# Side-chain changes in a nanobody designed against 7-cyano-7-deazaguanine synthase

The site on this Actinomycetota 7-cyano-7-deazaguanine synthase poses a mixed chemical problem. Its strands, helices and loops set greasy side chains among histidines, glutamines and acids, and a binder must cover the nonpolar surface without stranding polar groups away from water.

Target sequence: MTGWVAGTAPNPDLRSSTGGAHCLLLSGGLDSATLAAWIMTHHPEEPVRAYTFLYGQKHAVELEAAQAVAGAYHMDHHVVELTPICGSALTDDRRPLPEGRDLASVSGVAPSYVPARNLLFLAQMASIQDALGPAVLWLGVHHDDHTGYPDCRPEFVEAADQAVRLGTQYGLRVAAPFVHWSKADIVRWGREHGVPYDLTHSCYQGRRPACGVCDTCQARLQAFAAAGAVDPIPYEDGSAEQTPVRSTLGGTRT

Starting nanobody: DVQLVESGGGLVNPGGSLRLSCAASGRTSSNYLNGWFRQAPGKEREFVVAIFRLGSTYDAVSLEGRFTISRDNAKNTVYLQINSLRPEDTAVYYCASLAVDTFIVNINTLPADYWGQGTLVTVSS

Backbone model:
């Protein structure tokens, strides 16, 4: 089964049309930095615009990492400020859901899920880019997020691609080359292609060094361990070293 | 239409702290991207830190988090807190803002439409 990959659109020559561009959703994390390298590898002569969205988070440490990654790949980098997204762990406007039996039936949505975030980001990128010309809108979503994040699933990507194509004058497209990849697959590919993972940031706790204990840090550390590598970013109190020792407990391959 | 006036500069010892203020007149600071830049003698003006309209902040990585921006919308004032001052921080510090109601910003260029006249910070060696 082939994953969703740019250039597999119904018109494989879209990238050769005049004025084609690539719009990267760049958060400064592992996945989006690898996606930057993916685009540069497969479309090396085509312009790329990186977008980072601010939606009410207080300190944009993600923005600092995103800018460093964009700089490493010489990408034009735009920050888009959105109206704050409510109903998220990132906002204190936290009465999105009263207690209730109906809400408990939405099991399978991660606690850190931001309602419809990728849908909102795609719509905003599509609106900006349809004023400029043909483009592909790129997402770094992957398999490990499918269960907990509805806006990371292959069926979402497919539906979003249809909506964006039909709803824009230039027939814009959505691509998610990692949608069937694990986070470890992303790390393996990115290491082979020289992705500067030391510039990236994943920690929800904010500043450097990374906390090493939040679910995002743990997923990242586990992905590097599964790929047979050490995460190059610093962690508090040697958390990265402790994670590799976990390999005697966590079932190292081999 | 917008005037920015910096204050709080002066001579400080290494390792000390200083808080700069930027008072805005005309439009409210909550409608702007606000930032601080600095220019050392003989060098190009460089970005220090910014605060976006909705409160997110962004700082130059090379400054190692020693510079913190904040904003008081009631006073129409933006602040720069500088900690652990070093002699190389000696510069004229400028307050800047981007045009009202801008929601998309090219971070590579960090354009600014309005500038203050600057306030000198001197860190003794």
């Amino acid at each position: 089964m082939t994953g969703w990959v740019a250039g597999t659109a119904p018109n494989p020559d879209l990238r050769s049309s005049t004025g084609g561009a690539h719009c990267l959703l760049l958060s400064g994390g592992l996945d989006s930095a690898t996606l930057a390298a993916w685009i540069m590898t497969h479309h090396p002569e085509e312009p790329v615009r990186a977008y980072t969205f601010l939606y009410g988070q207080k300190h944009a440490v993600e923005l600092e990492a995103a800018q460093a990654v964009a700089g490493a790949y010489h990408m034009d980098h735009h920050v888009v400020e959105l109206t704050p997204i409510c109903g998220s762990a990132l906002t204190d406007d936290r009465r999105p859901l009263p207690e209730g039996r109906d809400l408990a039936s939405v099991s399978g949505v991660a606690p850190s899920y931001v309602p419809a975030r990728n849908l909102l980001f795609l719509a905003q990128m599509a609106s900006i880019q349809d004023a400029l010309g043909p483009a592909v809108l790129w997402l770094g979503v992957h398999h490990d997020d499918h269960t907990g994040y509805p806006d990371c699933r292959p069926e979402f990507v497919e539906a979003a691609d249809q909506a964006v194509r039909l709803g824009t004058q230039y027939g814009l497209r959505v691509a998610a080359p990692f949608v069937h990849w694990s986070k470890a697959d992303i790390v393996r590919w990115g290491r082979e292609h020289g992705v500067p993972y030391d510039l990236t940031h994943s920690c929800y706790q904010g500043r450097r060094p990374a906390c090493g204990v939040c679910d995002t840090c743990q997923a990242r550390l586990q992905a590097f361990a599964a790929a047979g590598a050490v995460d190059p970013i610093p962690y508090e109190d040697g958390s990265a070293e402790q994670t590799p020792v976990r390999s005697t407990l966590g079932g190292t391959r081999t | 239409d917008v005037q920015l006036v910096e204050s709080g500069g002066g001579l400080v010892n290494p390792g000390g702290s200083l808080r700069l203020s930027c008072a805005a007149s005309g439009r409210t600071s909550s409608n702007y991207l606000n930032g601080w830049f600095r220019q050392a003698p003989g060098k190009e003006r460089e970005f220090v830190v910014a605060i976006f309209r909705l409160g997110s902040t962004y700082d130059a990585v090379s400054l190692e988090g020693r510079f913190t921006i904040s904003r008081d919308n009631a006073k129409n004032t933006v602040y720069l807190q500088i900690n652990s001052l070093r002699p190389e921080d000696t510069a004229v510090y400028y307050c800047a803002s981007l045009a009202v109601d801008t929601f998309i910003v090219n971070i590579n260029t960090l354009p600014a439409d309005y500038w203050g006249q600057g306030t000198l910070v001197t860190v003794s060696s």

Residues are numbered sequentially along each chain, not by an antibody scheme, and every change is in the binder. All structures and effects on binding are computed predictions, not measurements. The starting design has no reliably predicted binding mode.

## Asn108His

Asn108His, in CDR3, counts as a predicted loss for binding relative to the starting design. Neither version settles convincingly on the target, so no contact explains the difference.

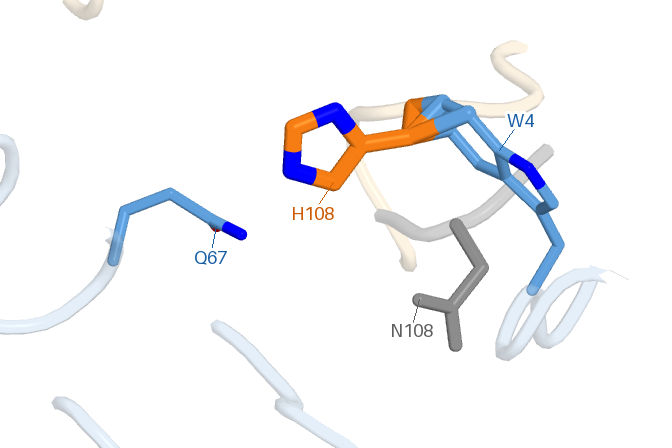
Asn108His near target Trp4 and Gln67, with the old binder laid onto the new pose (old side chain gray, new orange, target residues blue). Each close-up shows one of several predicted models, with close polar atoms joined by dashes; the description keeps to bonds found in a majority of the models.

## Phe103Asn

For Phe103Asn, also in CDR3, predicted affinity improves over the starting design, and the change is kept. An uncertain placement gives way to a defined one, in which Asn103 pairs backbone to backbone with target Glu81 and makes a further hydrogen bond to that residue's main chain. An amide can probably satisfy this exposed strand edge in a way that a phenyl ring cannot.

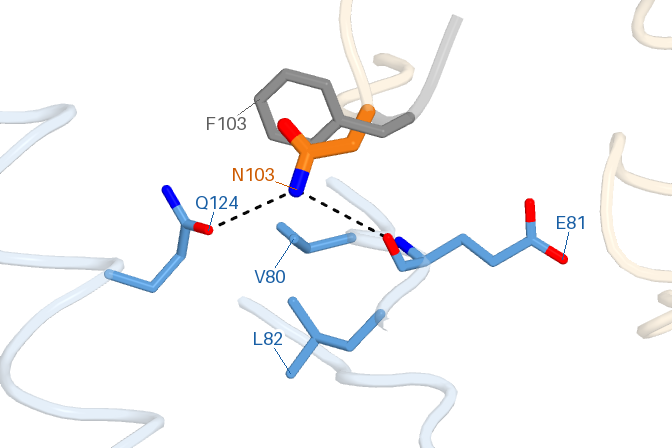
Phe103Asn with target Val80, Glu81, Leu82 and Gln124.

## Ile104Arg

The binder bearing Ile104Arg is predicted to engage the target less tightly than the best design so far. Ile104, in CDR3, rests against target His78, Val80 and Ile128, whereas the arginine variant cannot be placed reliably. A long, charged side chain is probably a poor match for this largely nonpolar patch between strand and helix.

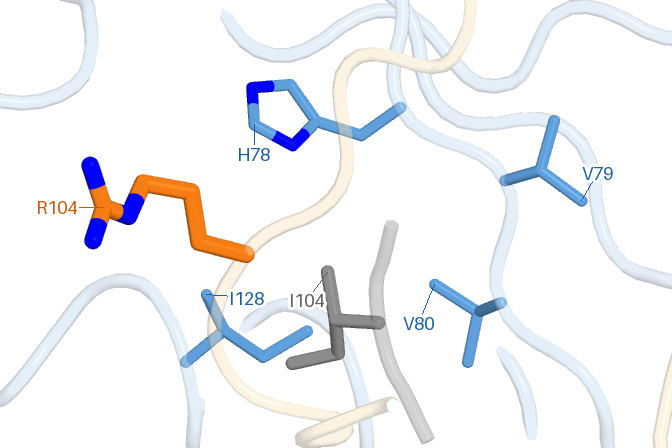
Ile104Arg with target His78, Val79, Val80 and Ile128, the variant laid onto the earlier design's pose.

## Phe52Tyr + Asn108Tyr

Phe52Tyr + Asn108Tyr severely compromises predicted affinity and leaves no dependable binding mode. Beforehand, Phe52 in CDR2 lies against target Leu54, Val79 and Glu81, and Asn108 hydrogen-bonds to the backbone of target His77. An added hydroxyl at 52 may be hard to bury, or a ring at 108 may disrupt the hydrogen bond, but the two effects cannot be separated.

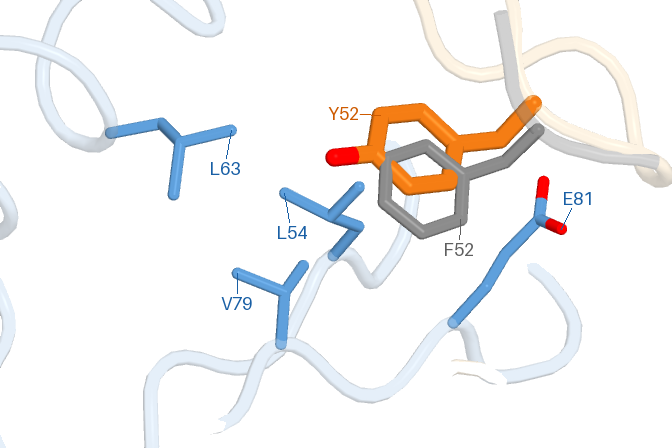
Phe52Tyr with target Leu54, Leu63, Val79 and Glu81.

## Ser56Asn + Asp59Asn

With Ser56Asn + Asp59Asn in CDR2, the binder is predicted to outperform the best design so far by a wide margin, and both changes are carried forward. Asn56 touches target Leu54, as the serine does. Asp59 presses a negative charge against target Glu64, while the neutral Asn59 only grazes it.

The binder also shifts. Its Arg53 takes over from its Leu54 in packing against target Glu81, its Leu54 meets target Leu54 and Tyr55, and its Val61 leaves target Glu64. Relief of charge repulsion is a plausible explanation, although neither change is tested alone.

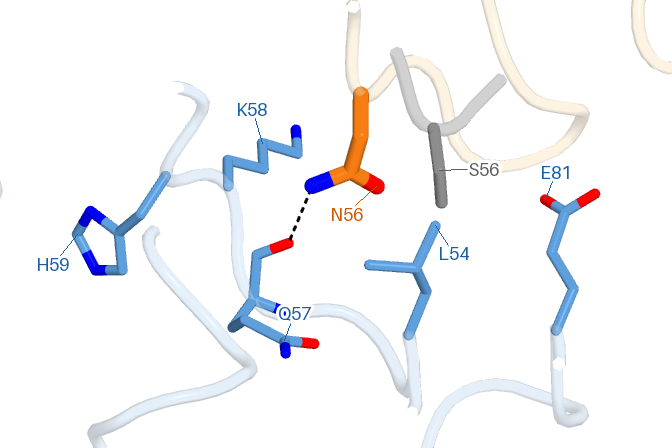
Ser56Asn with target Leu54, Gln57, Lys58, His59 and Glu81.

## Leu54Asn + Ile104Phe

The predicted effect of Leu54Asn + Ile104Phe on binding is strongly unfavorable, with no credible docked arrangement. The binder's Leu54 had covered target Leu54, Tyr55 and Pro84, and Ile104 had occupied the patch at target His78, Val80 and Ile128. Polarity at the first spot, excess bulk at the second, or both could be responsible.

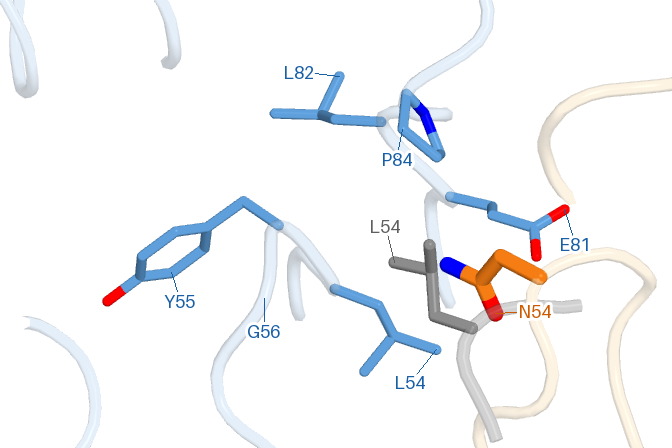
Leu54Asn with target Leu54, Tyr55, Gly56, Glu81, Leu82 and Pro84.

## Ile107Thr

Ile107Thr, in CDR3, counts as a large predicted loss. Isoleucine packs against target Leu63, His77 and Val79 and pairs with the His77 backbone. Threonine keeps that pairing and adds hydrogen bonds to His77, but of the packing it retains only Val79. CDR2 contacts also rearrange, with binder Phe52 leaving target Leu63. The new polar bonds apparently do not repay the lost nonpolar coverage.

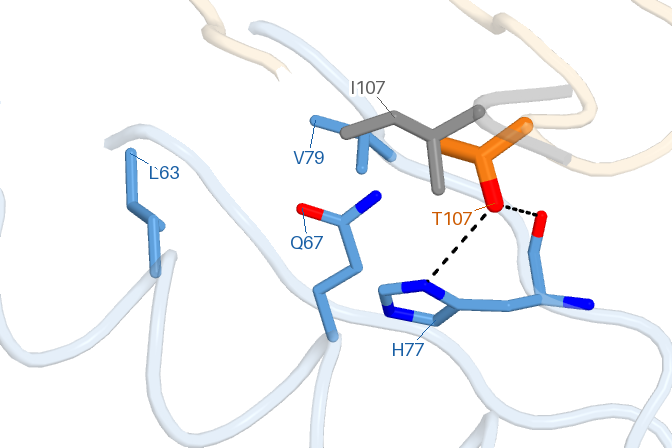
Ile107Thr with target Leu63, Gln67, His77 and Val79.

## Thr109Asn

For Thr109Asn, predicted affinity declines sharply from the best design so far. Neither residue at this CDR3 position makes lasting contact with the target. Elsewhere, binder Ile107 trades target Leu63 for Gln67, and binder Arg53 stops packing against target Glu81. These small shifts do not clearly explain so large a drop, though threonine may help to shape the loop.

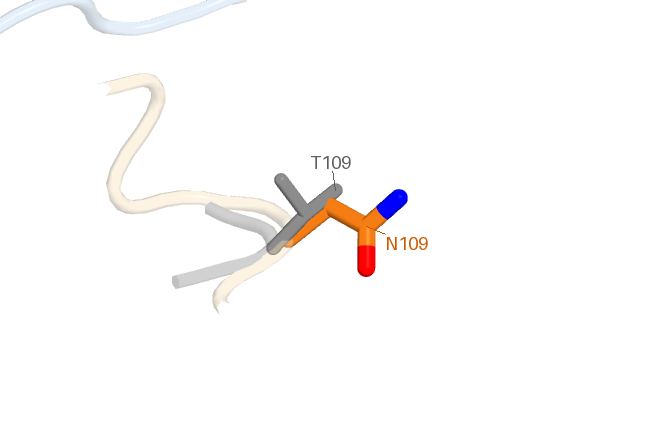
Thr109Asn, with no target residue close enough to be drawn.

## Asn106Gly

The binder bearing Asn106Gly is expected to engage the target far less tightly. Asn106, in CDR3, hydrogen-bonds to target Asp76 and leans on His78, whereas glycine merely brushes His77 and His78. The binder moves, losing several CDR2 contacts and bringing its Leu33, Phe37 and Phe47 against target Trp4. Removing the side chain probably costs an anchor and loosens the loop.

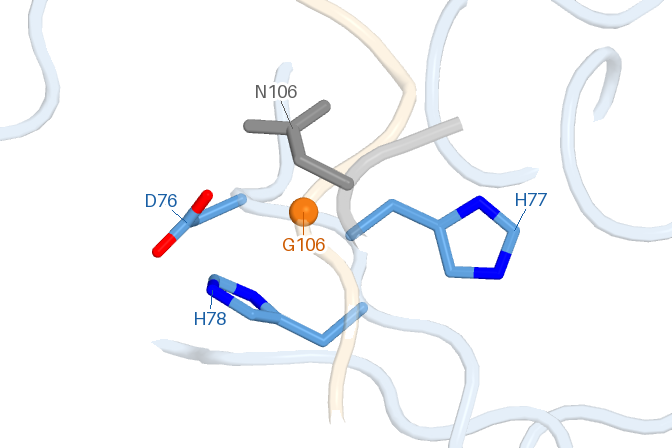
Asn106Gly with target Asp76, His77 and His78.

## Leu54Met + Asn56Gly

Leu54Met + Asn56Gly greatly weakens predicted affinity. Met54 keeps the backbone hydrogen bond to target Glu81 and the contact with Pro84, but packs against Glu81 in place of target Leu54 and Tyr55. Gly56 only skims the target Leu54 on which asparagine rests. Both changes thin the coverage of that leucine, so either may contribute.

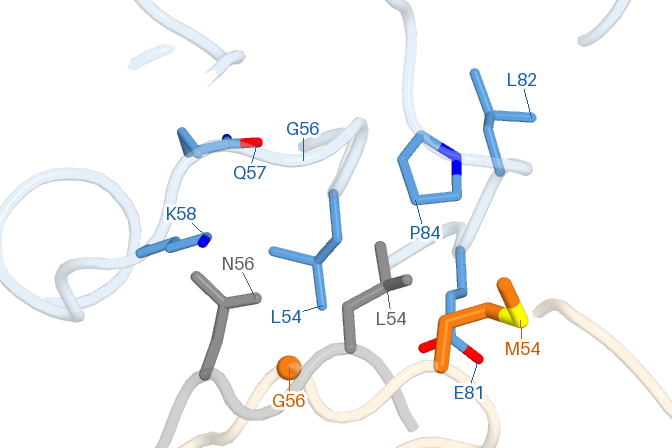
Leu54Met + Asn56Gly with target Leu54, Gly56, Gln57, Lys58, Glu81, Leu82 and Pro84.

## Phe52Leu + Ile107Leu

With Phe52Leu + Ile107Leu in place, the binder is predicted to fall well short of the best design so far. Phe52 spans target Leu54, Leu63, Val79 and Glu81, but Leu52 reaches only Glu81. Leu107 holds on to target His77 and Val79 and loses Leu63. New hydrogen bonds from binder Asn56 to target Glu81 and from binder Tyr58 to target Gln67 do not make up the difference. Shape appears to matter as well as hydrophobicity, although the blame cannot be divided.

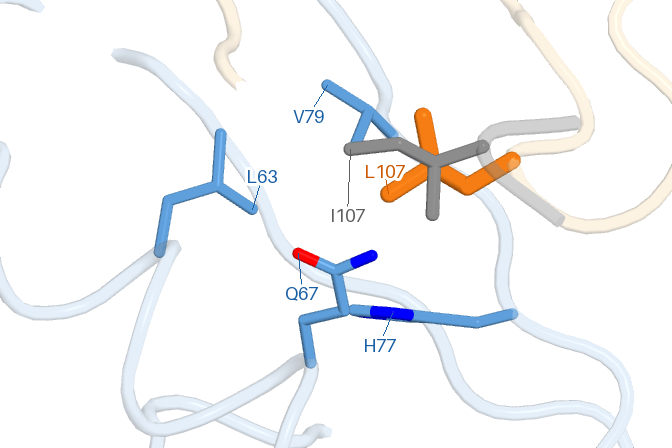
Ile107Leu with target Leu63, Gln67, His77 and Val79.

## Asn56Asp + Asn108Gly

The computed effect of Asn56Asp + Asn108Gly on binding is markedly unfavorable, and the binder's position becomes uncertain. Aspartate puts a charge where Asn56 meets target Leu54, and glycine removes the side chain of Asn108, which hydrogen-bonds to the target His77 backbone. Either could destabilize the interface.

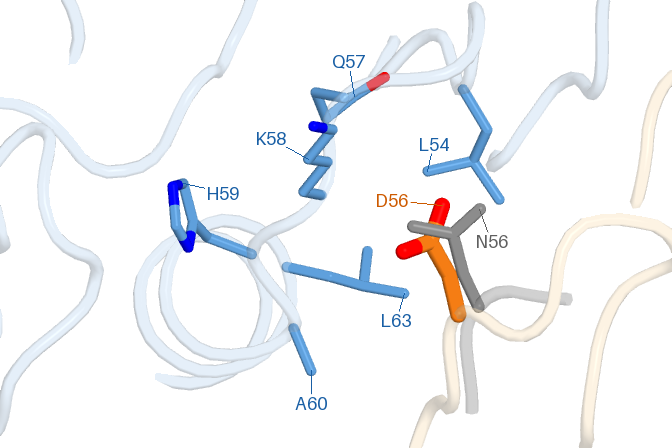
Asn56Asp with target Leu54, Gln57, Lys58, His59, Ala60 and Leu63.

## Thr28Pro + Ile104Val

Thr28Pro + Ile104Val counts as a predicted gain, and both changes are kept. Position 28, in CDR1, has no persistent target contact before or after. Val104 meets the same target His78, Val80 and Ile128 as isoleucine, and binder Ile107 moves from target Leu63 to Gln67. The contacts do not explain the gain. Valine may fit more comfortably, or proline may stiffen CDR1.

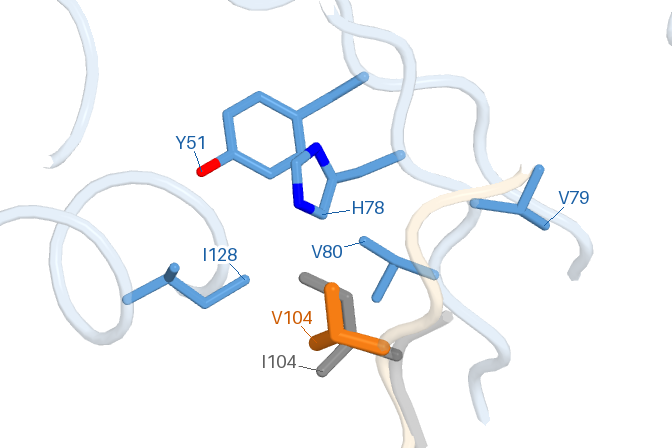
Ile104Val with target Tyr51, His78, Val79, Val80 and Ile128.

## Asn59Asp + Ala112Phe

For Asn59Asp + Ala112Phe, predicted affinity declines steeply from the best design so far. Asp59 returns a negative charge to the vicinity of target Glu64, while position 112 in CDR3 makes no stable target contact as either residue. Packing is lost between binder Arg53 and target Glu81, and between binder Leu54 and target Tyr55. Repulsion fits both this result and the earlier gain with Asn59, but Phe112 could also disturb the loop.

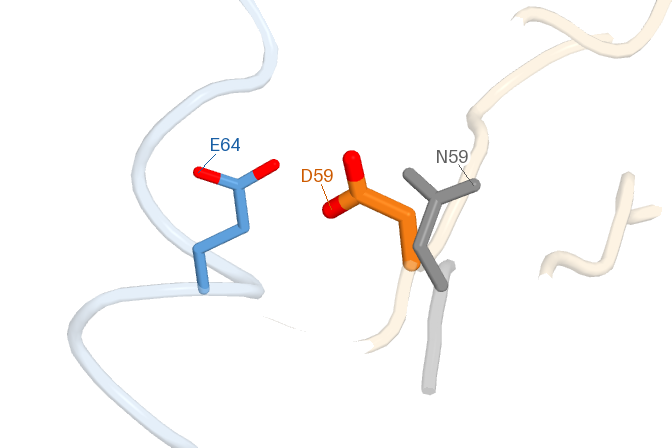
Asn59Asp with target Glu64.

## The best design

The best design overall carries Thr28Pro + Ser56Asn + Asp59Asn + Phe103Asn + Ile104Val. It has a confidently modelled interface and is predicted to bind far better than the starting design.

Final nanobody: DVQLVESGGGLVNPGGSLRLSCAASGRPSSNYLNGWFRQAPGKEREFVVAIFRLGNTYNAVSLEGRFTISRDNAKNTVYLQINSLRPEDTAVYYCASLAVDTNVVNINTLPADYWGQGTLVTVSS

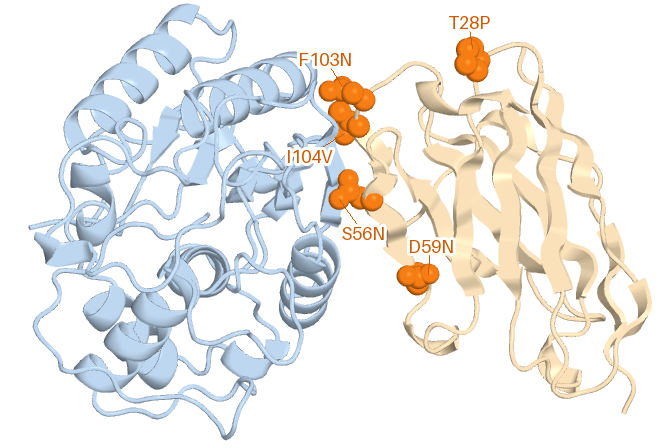
The final complex, with the target pale blue, the binder pale orange and side chains that differ from the start as orange spheres.

## What the target wants from a binder

The predictions favor a CDR3 that runs along the target strand from Asp76 to Glu81, with binder residues 103, 105 and 107 pairing with the backbones of target Glu81, Val79 and His77. Asparagines suit the polar positions: 103 bonds to target Glu81 and Gln124, 106 to Asp76, and 108 to the His77 backbone. Between them, compact branched hydrocarbons are favored, with valine or isoleucine at 104 against target His78, Val80 and Ile128, and isoleucine at 107 against Val79.

In CDR2, the favored arrangement has binder Phe52, Leu54 and Asn56 covering target Leu54 and its surroundings, binder Arg53 forming a salt bridge with target Glu81, and binder Tyr58 lying against target Leu63 and Gln67. A neutral residue appears preferable at 59, near target Glu64. Support for the choices at 52, 54, 56 and 59 comes only from paired changes.

The predictions argue against arginine at 104, threonine at 107, glycine at 106 and, less directly, an acid at 59. They also disfavor trading nonpolar coverage for extra hydrogen bonds, and they caution against treating a position such as Thr109 as free to change because it does not touch the target.